Minibinder variants against glutaredoxin

The binder covered the surface around the Cys-Pro-Phe-Cys motif of glutaredoxin, a small hydrophobic patch formed by loops and helices and bordered by charged side chains. All structures and binding outcomes described here were computed by a structure prediction model, and none was measured in a laboratory.

Target sequence: MANIEIYTKATCPFCHRAKALLNSKGVSFQELPIDGDAVKREEMIKRSGRTTVPQIFIDAQHIGGCDDLYALDARGGLDPLLS

Starting binder, 94 residues: GPEERERLLRVIARAVEREGGEPLSPSEARFMAEHLLEFANVIARSLGLGSISEIDVDDPAFERAVRELYADTEPDHGRIAYAALREAILAAKQ

Computed backbone of the complex, before any changes:
């Protein structure tokens, strides 16, 4: 089973949209909220090279944000990564 | 009430689609609209208000609150959210 991590903020609608896609695939994921957590935010930036949420990792591979996840799925690349 | 909530959800969903320039599936539209309505309520509470209908969308405090909530989001996403929240509040005043 793939190890899925997603950095989020509670107020971010696109974080919820990304989670909705993952849920539709029937997979579990570890949510990593950055709300009020400067250490976690810096971790996201260092791992992804991005300052924005969401950021998705699958088996430590950086997928990108919400738009990147949906684009990957649209071209058939997401399902193979989920296992 | 439930009817007012559903009306606001429809307003928000249409605003998101208009500002984003692409249609959403019904489930995506609902998810995004529900979360944006919750954010409007969070903003109202942070401003010490009893409901979103009390928010003054022209007050710099509103714009600041939205900017803080979406500071770590893609600029396009923040712009869409701001427009949708503004429309929801104006609709709630009617």
């Amino acid at each position: 089973m793939a190890n899925i991590e997603i950095y989020t903020k509670a107020t971010c609608p696109f974080c919820h949209r990304a989670k909705a896609l993952l849920n539709s695939k029937g997979v579990s994921f570890q949510e990593l909220p950055i709300d009020g957590d400067a250490v976690k935010r810096e971790e996201m930036i260092k791992r992804s090279g991005r300052t924005t949420v969401p950021q998705i990792f699958i088996d430590a591979q950086h997928i990108g944000g919400c738009d990147d996840l949906y684009a990957l799925d649209a071209r058939g690349g997401l399902d193979p990564l989920l296992s | 009430g439930p009817e007012e909530r559903e009306r606001l959800l429809r307003v928000i969903a249409r605003a998101v689609e208009r500002e984003g320039g692409e249609p959403l599936s019904p489930s995506e539209a609902r998810f995004m609209a529900e979360h944006l309505l919750e954010f409007a309520n969070v903003i109202a509470r942070s401003l010490g208000l009893g409901s979103i209908s009390e928010i003054d969308v022209d007050d710099p405090a509103f714009e600041r609150a939205v900017r803080e909530l979406y500071a770590d989001t893609e600029p396009d996403h923040g712009r869409i959210a701001y427009a949708a929240l503004r429309e929801a509040i104006l609709a709630a005043k009617q």

In the starting model, the binder's second helix lay along the target from Ala10 to Ala20. Its third helix ended at target Thr11, the following loop reached target Lys9, Arg41 and Val53, and its fourth helix met target Phe14 and Asp67.

Carrying Asp72Tyr, the binder was predicted to bind worse than the starting design. The loop aspartate had formed salt bridges with target Lys9 and Arg41, and its backbone had hydrogen-bonded to that of target Val53. The tyrosine candidate could not be placed reliably, but losing the negative charge was a plausible cause.

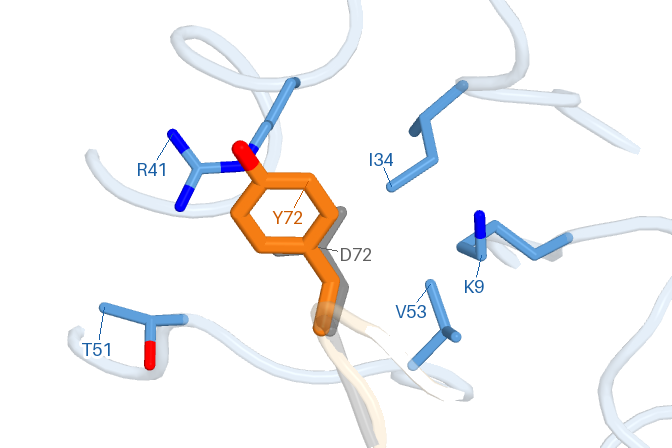
Asp72Tyr, with the old side chain in gray, the new one in orange, and target residues including Lys9, Arg41 and Val53 in blue. Each close-up shows one of several predicted models, with close polar atoms joined by dashes; the description keeps to bonds found in a majority of the models.

As for Asp72Ile, the binder again ended up with weaker predicted binding, and its position on the target was uncertain. Neither an aromatic nor a branched hydrophobic residue could stand in for aspartate, suggesting that this basic patch favored an acid. The starting design remained the running best.

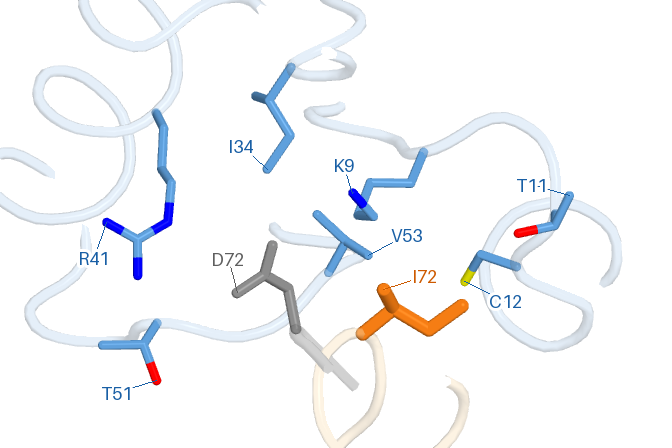
Asp72Ile beside target Lys9, Arg41 and Val53.

The affinity prediction for Glu28Gln, in the second helix, showed no real departure from the running best. Glutamate had made a salt bridge with target Arg17 and rested against target Tyr70, whereas the neutral amide only grazed them. That charge pair apparently contributed little, and the substitution was not kept.

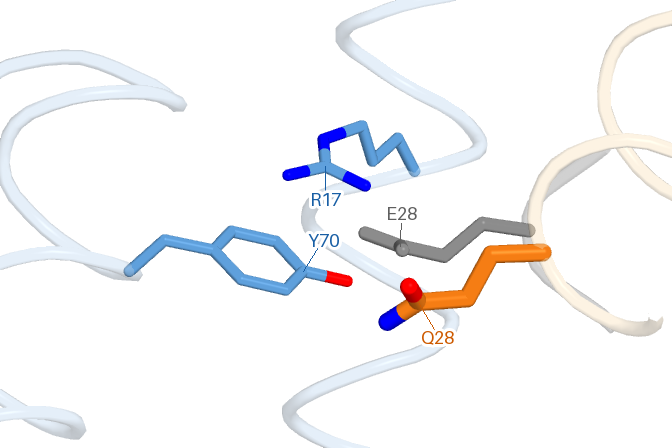
Glu28Gln with target Arg17 and Tyr70.

I'd call His35Ala a winner for predicted binding, and it became the running best. This second-helix histidine had packed against target His16 and hydrogen-bonded to it. Alanine kept the packing without the bond, while binder Thr73 lost contact with target Cys12. A small residue that favors helices may have fitted more comfortably here.

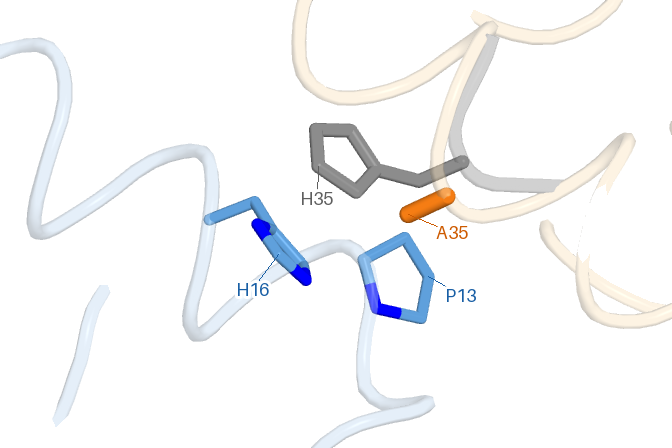
His35Ala near target Pro13 and His16.

Carrying His77Asn, the binder was modelled to bind far worse than the running best. The fourth-helix histidine had lain against target Phe14 while hydrogen-bonding to target Asp67. No dependable arrangement emerged for the candidate, though the shorter, ringless asparagine may have been unable to serve both partners.

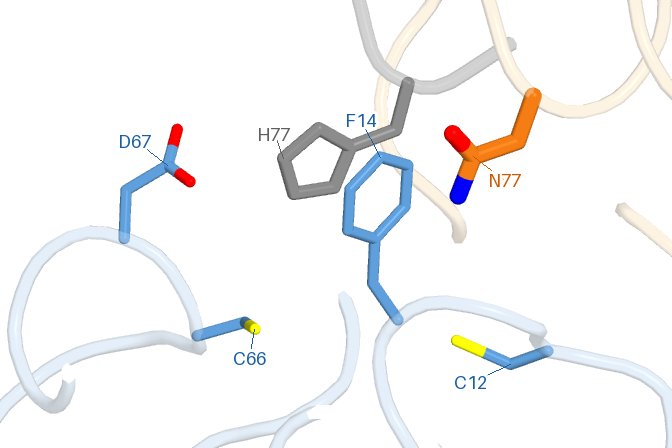
His77Asn with target Cys12, Phe14, Cys66 and Asp67.

As for Phe39Leu, in the second helix, predicted binding ended up about where it had been. Leucine leaned on target Thr11 as phenylalanine had, so the two hydrophobic side chains seemed interchangeable there. The running best kept its phenylalanine.

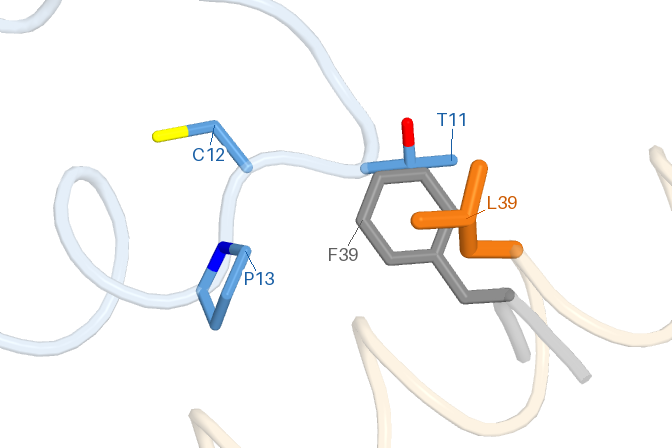
Phe39Leu beside target Thr11, Cys12 and Pro13.

The affinity prediction for Asp76Arg was an improvement over the running best, and the substitution was carried forward. Aspartate in the fourth helix had made no lasting contact with the target, while arginine formed a salt bridge with target Asp67. The gain could have come from that pairing or from removing a negative charge near an acidic surface.

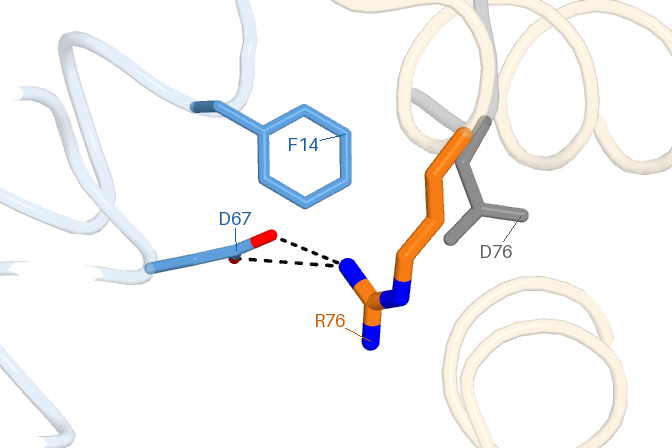
Asp76Arg with target Phe14 and Asp67.

I'd call Phe39Gly a winner by a large margin in predicted binding, making it the running best. In the preceding model, the ring had covered target Thr11, Cys12 and Pro13. Glycine scarcely reached Thr11, but binder Tyr70 now packed against that residue and hydrogen-bonded to its backbone, while binder Ala35 lost contact with target Pro13. Glycine usually costs helix stability, so relief of crowding was the likelier explanation, with leucine presumably still too bulky to provide it.

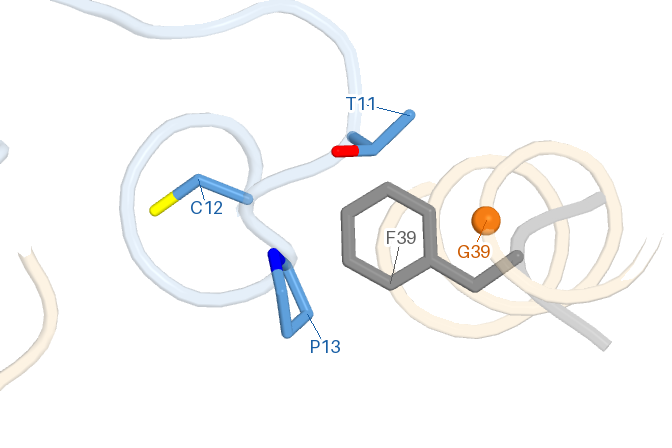
Phe39Gly beside target Thr11, Cys12 and Pro13.

Carrying His77Tyr, the binder was expected to bind worse than the running best. Tyrosine kept the contact with target Phe14, pressed against target Asp67 and hydrogen-bonded to both its side chain and its backbone. Binder Phe31 also gained contact with target His16. These added contacts did not explain the decline, and histidine stayed.

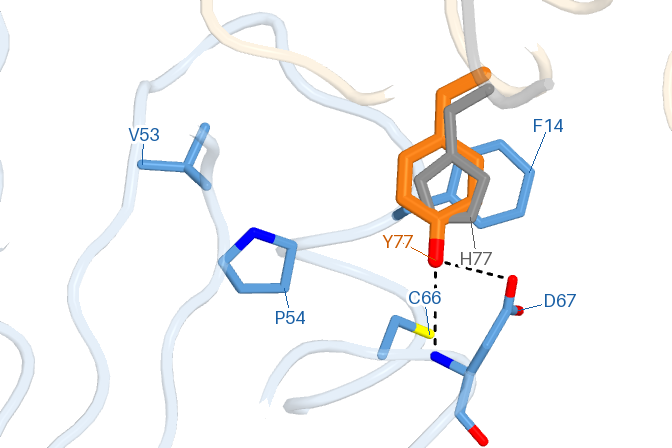
His77Tyr among target Phe14, Val53, Cys66 and Asp67.

As for Leu24Asp, in the loop before the second helix, the binder ended up worse in computed binding, so leucine was retained. Aspartate replaced packing against target Arg17 with a salt bridge, while binder Glu22 traded its own bridge to that arginine for a backbone hydrogen bond. Binder Glu28 shifted its packing from target Tyr70 to Ala20, binder Phe31 reached target His16, and binder Asp72 stopped packing against target Lys9. The new acid may simply have displaced an existing partner at the cost of a hydrophobic contact.

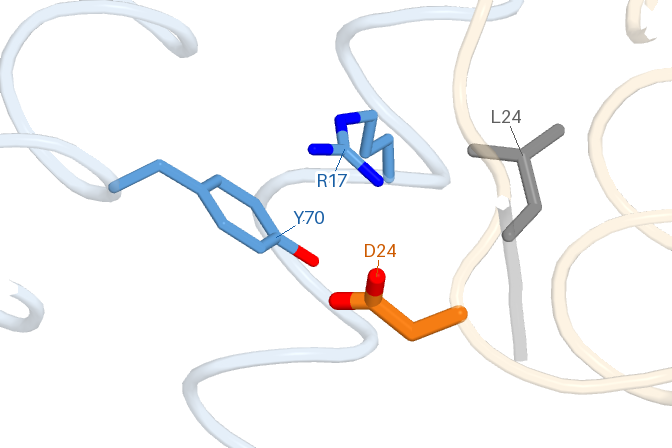
Leu24Asp with target Arg17 and Tyr70.

The affinity prediction for Glu38Leu was about level with the running best, which stayed in place. This second-helix glutamate had touched target Thr11. Leucine reached target Ala10 as well, but binder Asp72 lost its packing against target Lys9, and the two changes may have offset each other.

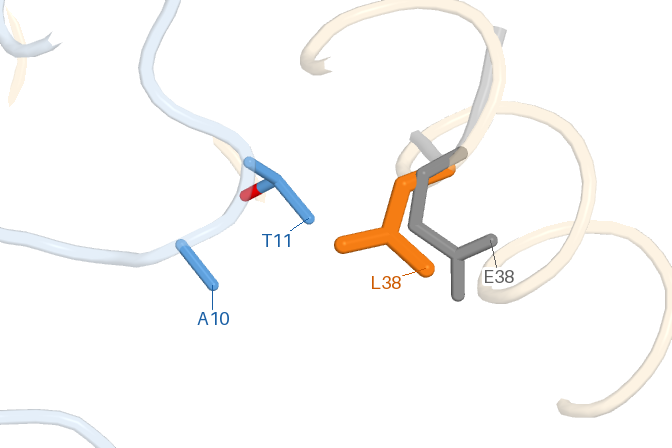
Glu38Leu near target Ala10 and Thr11.

I'd call Phe31Val a winner for modelled binding, and it joined the running best. Phenylalanine had extended from the second helix to target Ala20. Valine sat against target His16 instead, and binder Ala35 regained its contact with target Pro13. The smaller side chain may have let the helix settle more snugly.

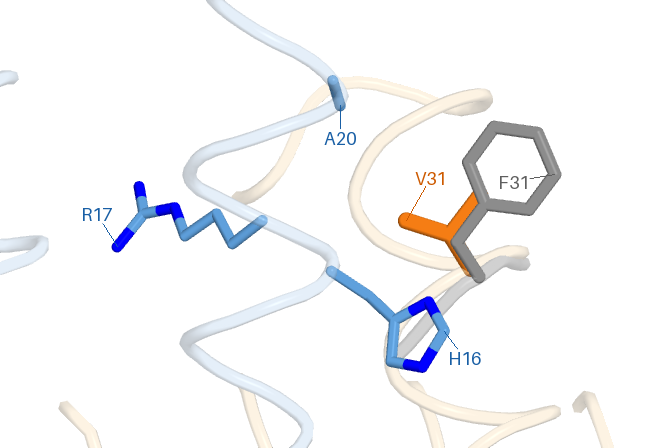
Phe31Val with target His16, Arg17 and Ala20.

Carrying Glu28Val, the binder was predicted to bind much like the running best and did not replace it. Glutamate had packed against target Arg17 and Tyr70, with a salt bridge to the former and a hydrogen bond to the latter. Valine kept only the packing against Arg17, suggesting that the polar contacts offered little net benefit.

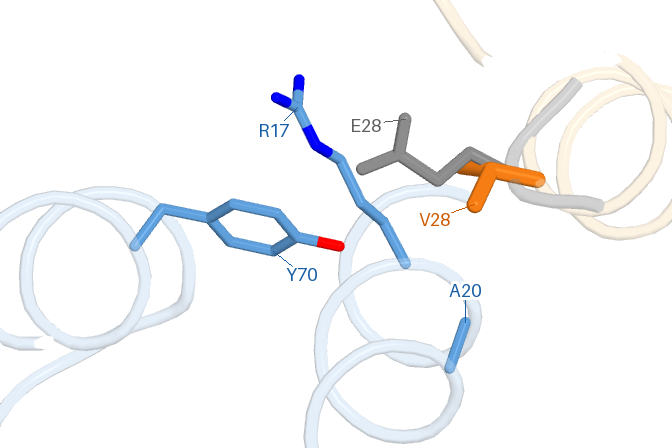
Glu28Val beside target Arg17, Ala20 and Tyr70.

As for Arg76His, computed binding ended up about as good as before, and arginine stayed. Histidine gave up the salt bridge and only brushed target Asp67. This suggested that the earlier gain owed more to removing the binder's aspartate than to forming the bridge.

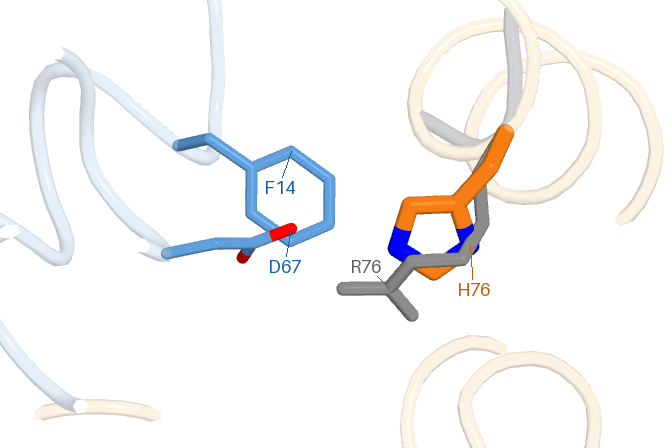
Arg76His with target Phe14 and Asp67.

The affinity prediction for Glu28Ser showed no clear change, leaving the running best as it was. Serine retained a hydrogen bond to target Tyr70 but lost the packing and the salt bridge with target Arg17. Binder Glu22 also paired with that arginine in the running best, which may have made a second acid dispensable.

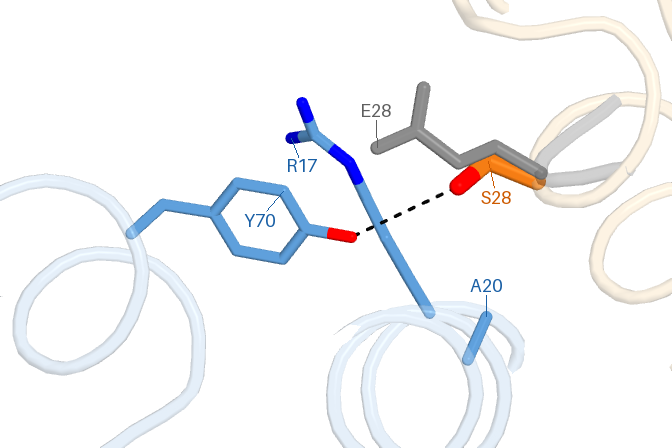
Glu28Ser beside target Arg17, Ala20 and Tyr70.

I'd call Gly20Leu neutral for predicted binding, and it was not carried forward. The first-helix glycine had made no persistent contact, whereas leucine reached target Phe14. Other binder residues already covered that ring, perhaps leaving little to gain.

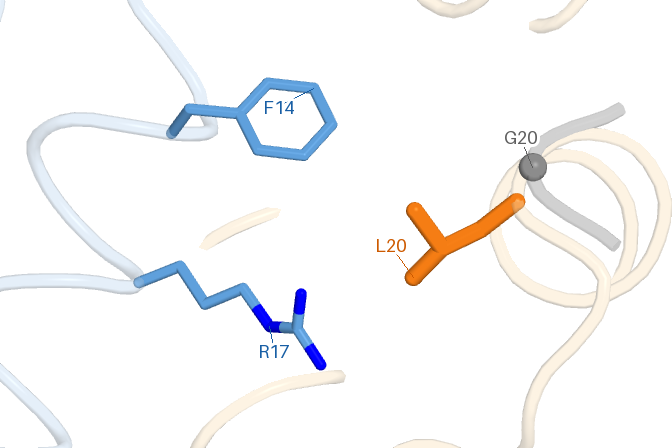
Gly20Leu near target Phe14 and Arg17.

The best design overall combined Phe31Val, His35Ala, Phe39Gly and Asp76Arg. It was predicted to bind far better than the start, and its interface was modelled with confidence.

Final binder: GPEERERLLRVIARAVEREGGEPLSPSEARVMAEALLEGANVIARSLGLGSISEIDVDDPAFERAVRELYADTEPRHGRIAYAALREAILAAKQ

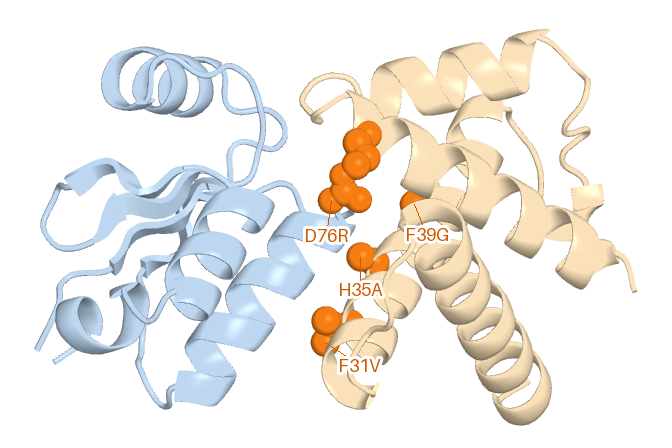
The whole final complex, with the target in pale blue, the binder in pale orange, and side chains that differ from the start as orange spheres.

The predictions favored keeping two binder anchors, Asp72 between target Lys9 and Arg41, and His77 against target Phe14 and Asp67. Every replacement tried at either site lowered predicted binding. Binder Met32, Leu36 and Ile80 together covered target Pro13 and Phe14, and binder Tyr70 held target Thr11, although none of these was varied.

Along the binder's second helix, the models preferred less bulk, with valine at 31, alanine at 35 and especially glycine at 39. Position 76 accepted arginine or histidine, position 28 tolerated varied chemistry, and leucine at 20 or 38 brought no clear benefit. The predictions argued against aspartate at binder positions 24 and 76, and against large rings at 31, 35 and 39, where the helix lay along the target.